Q: The target is a DUF2442 domain-containing protein from Phaeodactylibacter sp.

Target sequence: MGIPLFLKIASIESIEGYTVRLKFNNGEVRAVDFQQFFSRERKYERTLLEDFEKFSQMEVVNGTLTWLCLGITIKDDQGREGFYAFNIDPRKLYDFGAPGEEVG

Starting nanobody, with residues numbered sequentially: EVQLVESGGGLVQPGGSLRLSCTTSTSLSSLSLVGWYRQAPGKQRELVASITLSGRTNYADSMKGRFTISRDNARNTVFLEMNNLTTEDTAVYYCNALAAVSPGFFPAYWGQGTQVTVSS

Structure prediction before any mutation:
């Protein structure tokens, strides 16, 4: 399979409860059931499993699935501010997901 | 380095309206989140409204129905329409943006602020 080294999410195709269909930059669509993908042992993942409103706020940012509502704000020693947002490696989502309807 | 320039502040009577603008030095498509914050004397800076790259908006509860955030990608500008202003809205209003330069980490940028004064 010609999966590129820099696999990226191109778009969110649908959100149906905790099952999300994702289109990747190789043209494939994968359906991911986040009730099975997430672990309640991890704080951010548990938070999303327990709060659908926050879960539904997912965005594709720089090719990753990202929750801007979850993370930490930091400042460096020069006072420059940044935000670390919870995000998921697109390859993990691709490998876990089930094949969906392809878009040609 | 992203530069943000606010404009549109000023003095307005209660019940009046103002439109704030935040013009960015880079494409809005490179900014994951742009928002307006405000800080009144002696108070902490608070979120007013924000808009994501996909257009999802968020408003503080006290601003719902009175304020509208929007974006114009062609002009690299985010707007805040403020209606039915009261003296409680008097503050310096700041534009904030999170740059989408790498996965998971979003450097933050702030404008210098624009003063809004609501006085009867």
């Amino acid at each position: 399979m010609g999966i590129p080294l820099f696999l990226k999410i191109a778009s969110i195709e649908s959100i149906e409860g905790y099952t999300v269909r994702l289109k990747f930059n190789n043209g494939e669509v994968r359906a991911v059931d986040f009730q099975q993908f997430f672990s309640r042992e991890r704080k951010y993942e548990r938070t999303l499993l327990e709060d659908f409103e926050k879960f539904s706020q997912m965005e594709v940012v720089n090719g990753t699935l990202t929750w801007l509502c979850l993370g930490i704000t930091i400042k460096d020693d020069q006072g420059r501010e940044g935000f670390y947002a919870f995000n998921i490696d697109p390859r993990k989502l691709y490998d876990f997901g089930a094949p969906g309807e392809e878009v040609g | 380095e992203v530069q943000l320039v606010e404009s549109g502040g000023g003095l307005v009577q209660p019940g009046g309206s103002l439109r704030l603008s935040c013009t960015t030095s880079t494409s809005l498509s490179s900014l994951s989140l742009v928002g307006w914050y405000r800080q009144a004397p002696g108070k902490q800076r608070e979120l007013v409204a924000s808009i994501t790259l996909s257009g999802r908006t968020n408003y503080a509860d006290s601003m719902k129905g009175r304020f509208t955030i929007s974006r114009d990608n062609a002009r690299n500008t985010v707007f805040l329409e403020m209606n039915n202003l009261t003296t409680e809205d008097t503050a310096v209003y700041y534009c904030n943006a999170l740059a989408a330069v790498s996965p998971g980490f979003f450097p933050a940028y702030w404008g210098q602020g624009t003063q809004v004064t609501v006085s009867s």

A: All structures and effects described here are computational predictions, judged at the binding interface rather than measured.

Q: What does Arg56Gly + Phe105Pro do to the nanobody?

A: It is predicted to destabilize the complex severely. In the starting design, Arg56 in CDR2 forms a salt bridge with target Glu59, hydrogen-bonds to the backbone of target Ser56 and rests against Gln57. Phe105 in CDR3 nestles among target Ile74, Gly82, Phe83 and Tyr84. The variant gives up both a charge and an aromatic ring and cannot be placed reliably, so either loss could be responsible.

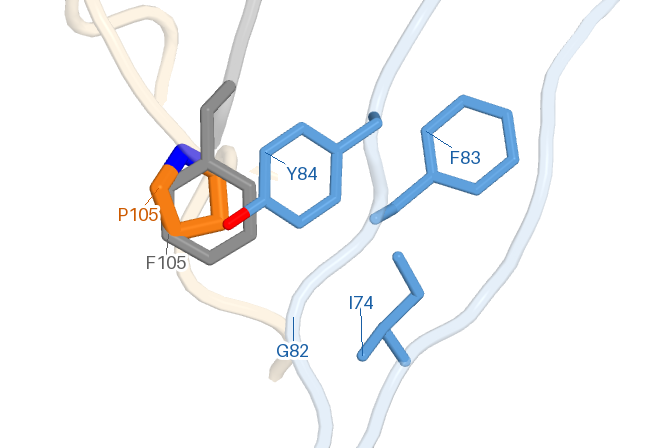
Phe105Pro beside target Ile74, Gly82, Phe83 and Tyr84, with the old side chain in gray, the new one in orange and the target in blue. Dashes in these pictures mark polar contacts in a single prediction; the description keeps to bonds found in a majority of the models.

Q: And Phe105Leu on its own?

A: Computed binding goes down, and the binding geometry becomes uncertain. Leucine is still hydrophobic, but it is smaller and lacks a flat ring. The patch around target Ile74 and Tyr84 probably needs the shape of phenylalanine as well as its nonpolar character.

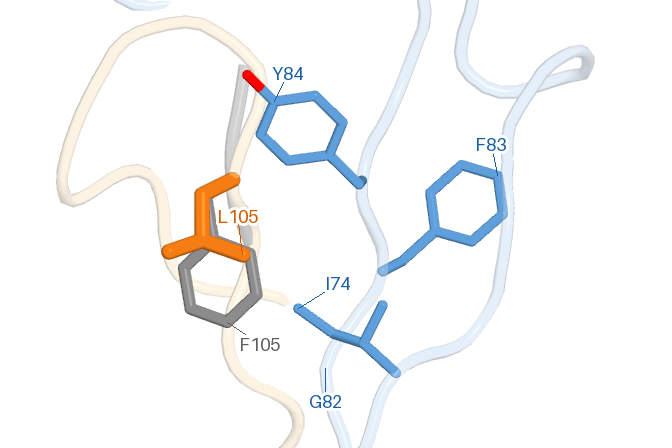
Phe105Leu with target Ile74, Gly82, Phe83 and Tyr84.

Q: How does Arg56Asn + Gly104Leu fare?

A: It comes out far behind in the prediction, with no dependable docking arrangement. Asparagine cannot replace the salt bridge to target Glu59. Gly104 in CDR3 makes a backbone hydrogen bond with target Ala85, and adding a side chain may crowd that close approach. The two effects cannot be separated here.

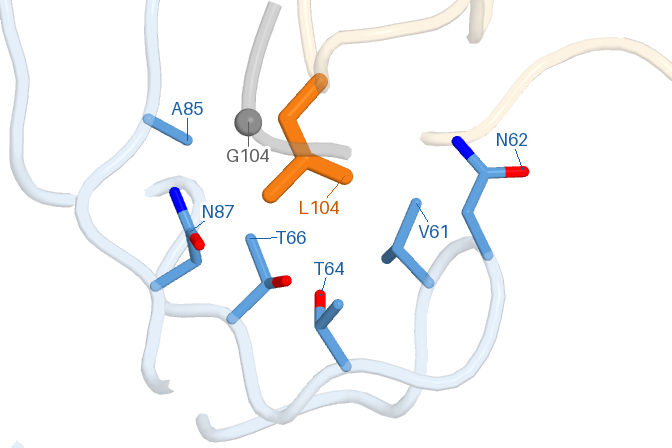
Gly104Leu near target Val61, Thr64, Thr66, Ala85 and Asn87.

Q: What about Arg56Ser alone?

A: This is computed to be strongly unfavorable. Changing this one residue is enough to leave the nanobody without a well-defined position on the target. Serine is short and neutral, like the glycine and asparagine before it, which suggests that arginine's reach and positive charge toward target Glu59 are central.

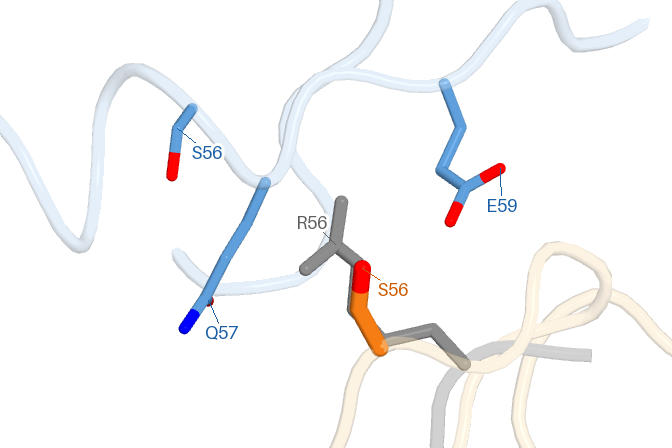
Arg56Ser with target Ser56, Gln57 and Glu59.

Q: What happens with Ala100Gly?

A: Computed binding is essentially unchanged. Ala100 in CDR3 only grazes target Val61, and glycine has no consistent contact, so there seems little to lose. Small gains elsewhere, such as nanobody Leu33 meeting target Leu68, bring no net advantage. The starting design remains the current lead.

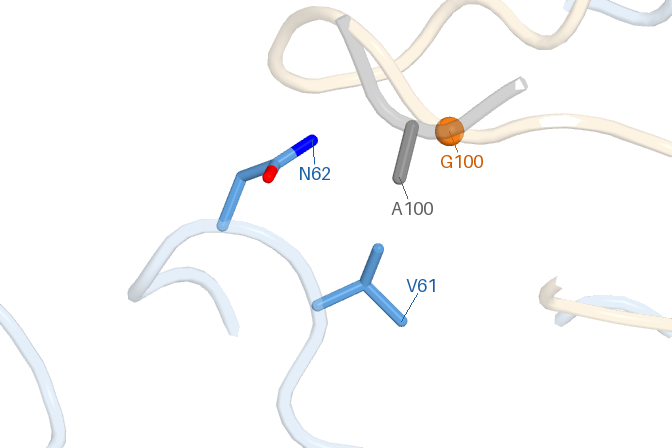
Ala100Gly near target Val61 and Asn62.

Q: And Ala108Ser?

A: It comes out level in the prediction and is not kept. Ala108 in CDR3 lies against target Glu81, and their backbones share a hydrogen bond. Serine preserves this and adds another hydrogen bond to Glu81, which may be worth little because both groups could bond to water instead.

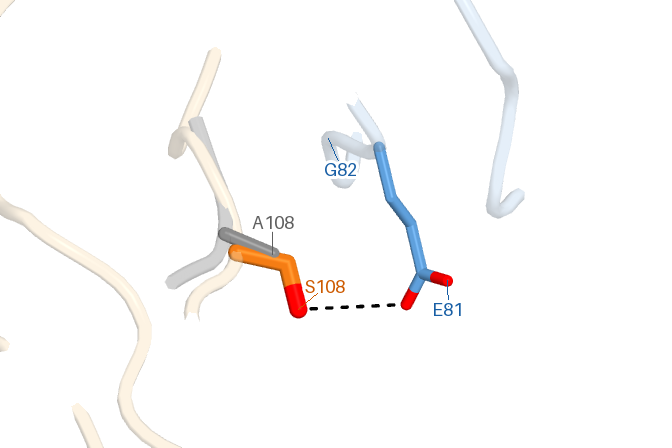
Ala108Ser with target Glu81 and Gly82.

Q: What does Ser54Ile do?

A: The predicted effect is neutral, so the serine stays. Ser54 in CDR2 hydrogen-bonds to target Glu59, whereas isoleucine simply leans against that residue. This bond appears replaceable, perhaps because nanobody Thr52 and Arg56 also engage the glutamate.

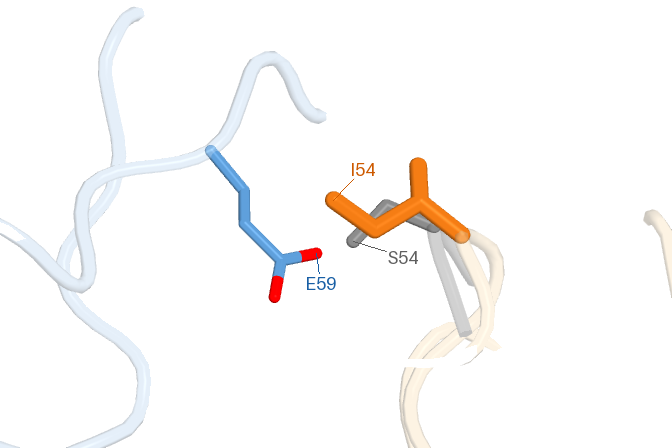
Ser54Ile beside target Glu59.

Q: What about a larger side chain, Val101Tyr?

A: Computed binding holds steady, and the mutation is left behind. Both valine and tyrosine at this CDR3 position merely brush target Asn62. The added ring apparently finds no surface to bury itself against.

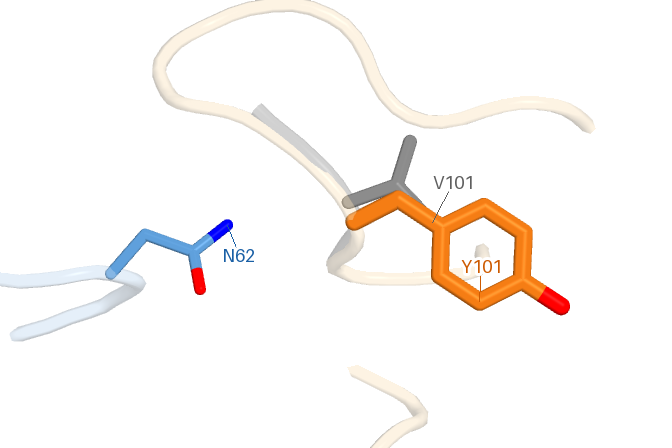
Val101Tyr near target Asn62.

Q: How does Ser102Ala + Phe106Val do?

A: It is predicted to destabilize the complex greatly, leaving no trustworthy binding mode. Ser102 only skims target Asn62. Phe106, also in CDR3, contacts target Val61, Thr66, Leu68, Phe83 and Ala85, and makes a backbone hydrogen bond with Phe83. Valine is probably too small to cover that largely hydrophobic surface, making it the likelier cause, though neither mutation is tested alone.

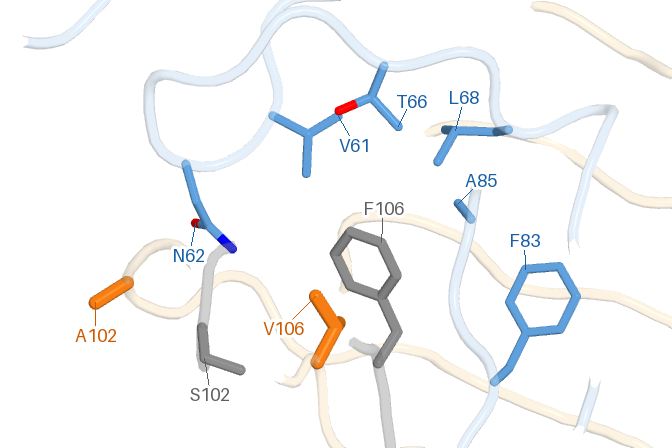
Phe106Val and Ser102Ala with target Val61, Asn62, Thr66, Leu68, Phe83 and Ala85.

Q: What follows from Pro107Leu?

A: Computed binding goes up, and this variant becomes the current lead. Pro107 in CDR3 sits lightly against target Glu81 and Gly82, and leucine adds only a glancing contact with Arg80. Elsewhere, nanobody Leu33 meets target Leu68, while nanobody Pro103 eases away from target Thr64. These contacts do not clearly explain the gain; removing proline's backbone constraint may let the loop settle better.

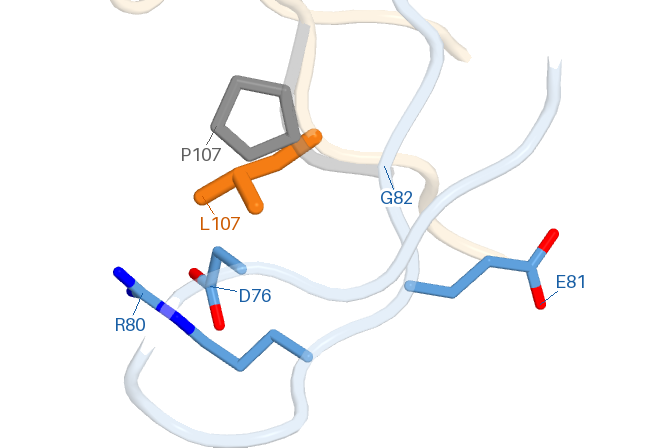
Pro107Leu near target Asp76, Arg80, Glu81 and Gly82.

Q: And Pro103Arg on that background?

A: It is predicted to stabilize the complex, and joins Leu107 in the current lead. Proline at this CDR3 position makes only faint contact with target Asn62, Thr64 and Asn87. Arginine lies along Thr64, hydrogen-bonds to Asn87 and forms a salt bridge with Asp89. Its long, positively charged side chain seems to recruit an acidic loop residue that proline cannot reach.

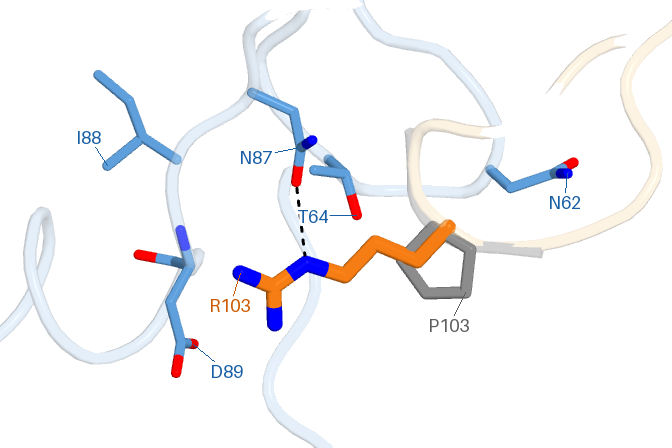
Pro103Arg with target Asn62, Thr64, Asn87 and Asp89.

Q: What about Ala100Pro + Ala108Val?

A: The pair comes out ahead in the prediction, and both mutations enter the current lead. Pro100 stays at the fringe of target Val61 and Asn62, as alanine does. Val108 keeps the backbone bond to target Glu81 and extends its contact to Gly82 and Phe83. That snugger fit could account for the gain, but so could proline stiffening the loop.

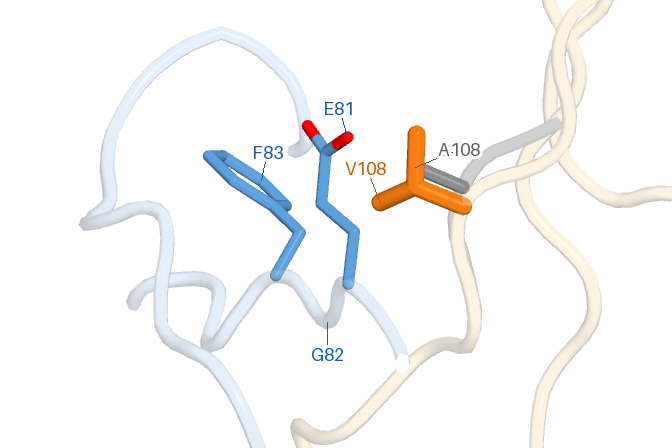
Ala108Val with target Glu81, Gly82 and Phe83.

Q: How does Ala99Gly + Val108Leu compare?

A: It is computed to be unfavorable. Position 99 in CDR3 makes no lasting contact with either residue, and Leu108 retains valine's interactions with target Glu81, Gly82 and Phe83. The contacts therefore leave the drop unexplained. Glycine may loosen the loop, or leucine may suit the extended backbone less well than beta-branched valine.

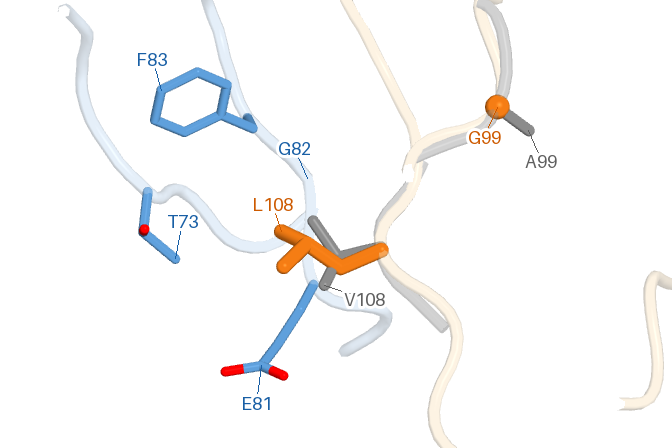
Val108Leu and Ala99Gly, with target Thr73, Glu81, Gly82 and Phe83.

Q: What does Arg103Tyr do?

A: Computed binding goes down. Tyrosine still lies against target Thr64, but loses the contact and salt bridge with Asp89. Since both proline and tyrosine trail arginine here, the positive charge probably matters more than bulk.

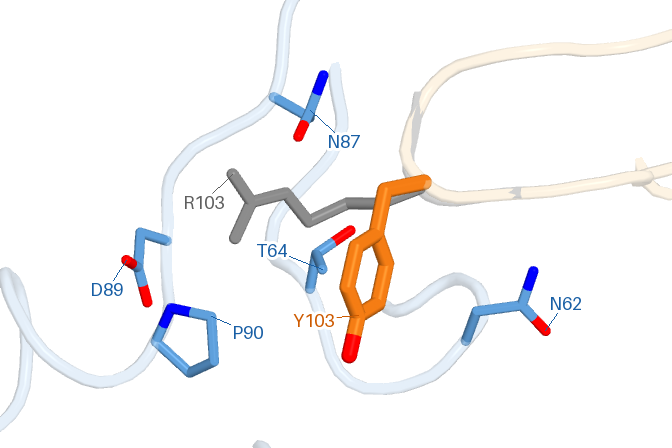
Arg103Tyr with target Asn62, Thr64, Asn87, Asp89 and Pro90.

Q: And Leu107Tyr?

A: The prediction is about even, so leucine stays. Tyrosine turns a glancing contact with target Arg80 into a closer one with a hydrogen bond, yet gains nothing overall. That two such different residues perform alike fits the idea that the earlier benefit comes from removing proline.

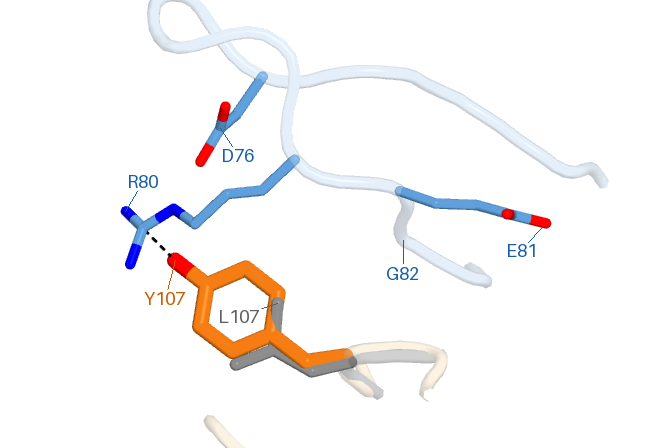
Leu107Tyr with target Asp76, Arg80, Glu81 and Gly82.

Q: What happens with Leu33Phe + Ser54Asp?

A: This variant falls far behind in the prediction. Phe33 in CDR1 touches target Leu68, just as leucine does. Asp54 replaces the hydrogen bond to target Glu59 with a negative charge close to that acid. Because isoleucine is tolerated here, repulsion is a likelier explanation than the missing bond, although the bulkier Phe33 may contribute.

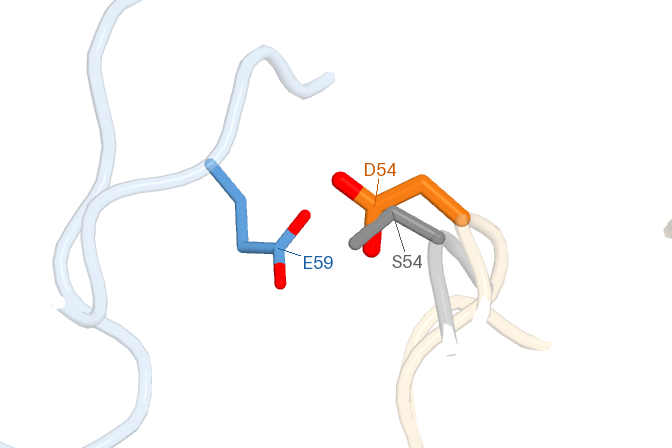
Ser54Asp beside target Glu59.

Q: What about Asn58His?

A: It is computed to be neutral and is not carried forward. Asn58 in CDR2 is only just in contact with target Gln57, and histidine forms a hydrogen bond to it. As with Ser108 and Tyr107, an extra polar bond brings no clear benefit, possibly because water competes for it.

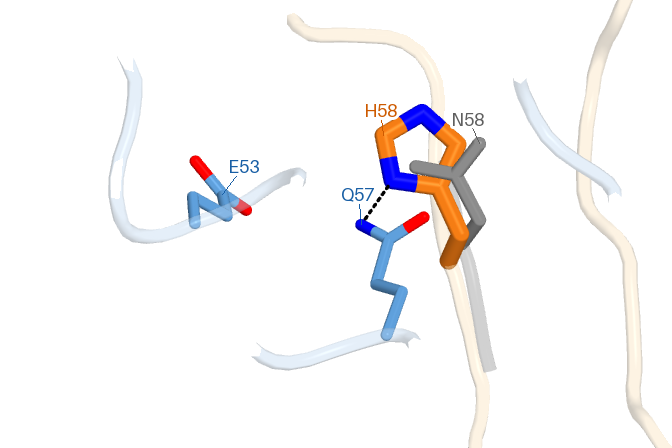
Asn58His with target Glu53 and Gln57.

Q: How does Thr52Lys + Pro100Tyr fare?

A: Computed binding stays about the same, and the current lead stands. Thr52 in CDR2 hydrogen-bonds to target Glu59; lysine lies against Gln57 and Glu59 without that bond or a salt bridge. Tyr100 makes fuller contact with target Val61 and Asn62, including a hydrogen bond to Asn62. Meanwhile, nanobody Phe106 loses its side-chain contact with target Phe83, and nanobody Asp61 approaches the similarly charged target Glu53. Gains and losses may cancel.

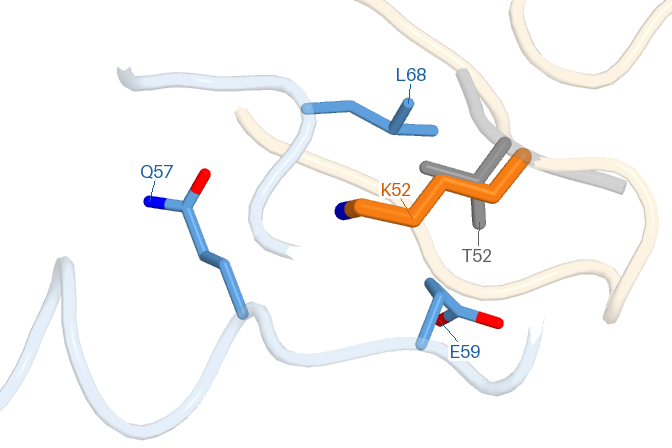
Thr52Lys with target Gln57, Glu59 and Leu68.

Q: And Ser54Asn + Gly104Lys?

A: The combination is predicted to destabilize the complex substantially. Asn54 loses the hydrogen bond to target Glu59. Lys104 keeps the backbone bond to target Ala85 and touches Tyr84, but nanobody Arg103 loosens its contact with target Asp89, and nanobody Phe106 loses target Thr66. A side chain at 104 may displace these neighbors. That would also fit the variant carrying Gly104Leu, though neither isolates the position.

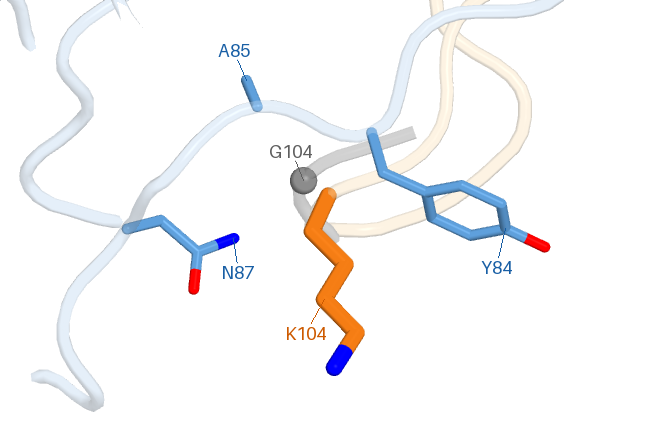
Gly104Lys with target Tyr84, Ala85 and Asn87.

Q: Which design is best overall?

A: The one carrying Ala100Pro + Pro103Arg + Pro107Leu + Ala108Val, all in CDR3. It comes out far ahead of the starting design in the prediction, and its interface is modelled with confidence.

Final sequence: EVQLVESGGGLVQPGGSLRLSCTTSTSLSSLSLVGWYRQAPGKQRELVASITLSGRTNYADSMKGRFTISRDNARNTVFLEMNNLTTEDTAVYYCNALAPVSRGFFLVYWGQGTQVTVSS

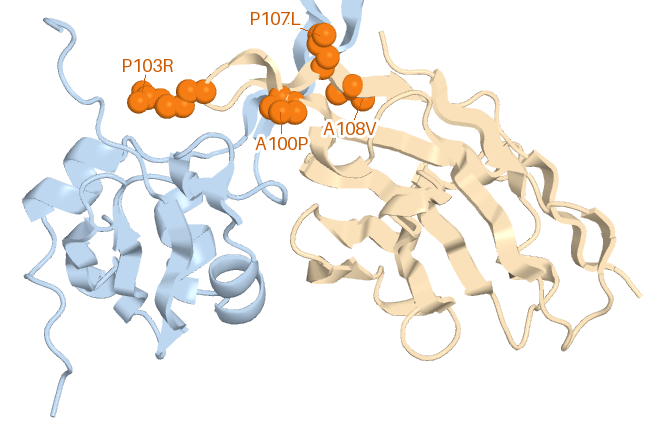
The whole final complex, with the target in pale blue, the nanobody in pale orange and the side chains that differ from the start as orange spheres.

Q: What does this target want from a binder?

A: The predictions favor a CDR3 that runs along the target strand from Glu81 to Ala85, held by backbone hydrogen bonds from nanobody Gly104, Phe106 and Val108. Phenylalanine at 105 covers the patch around target Ile74 and Tyr84, while phenylalanine at 106 covers the one around Val61, Leu68 and Phe83. Nanobody Leu33 and Leu98 add nonpolar contact with target Leu68 and Phe83, respectively.

They also favor long, positive side chains facing the target's acids: Arg56 toward Glu59 and Arg103 toward Asp89. In the final model, framework Lys64 pairs with target Glu53 and framework Trp110 hydrogen-bonds to target Glu81, though neither is tested by mutation. Leucine or tyrosine suits nanobody position 107 better than proline, and valine at 108 is favored in combination with Pro100.

The predictions argue against shrinking either phenylalanine or replacing either arginine with a neutral residue. With less certainty, they discourage a large side chain at 104 and an acid at 54, next to target Glu59. Extra hydrogen bonds at the edges of the interface do little for computed binding.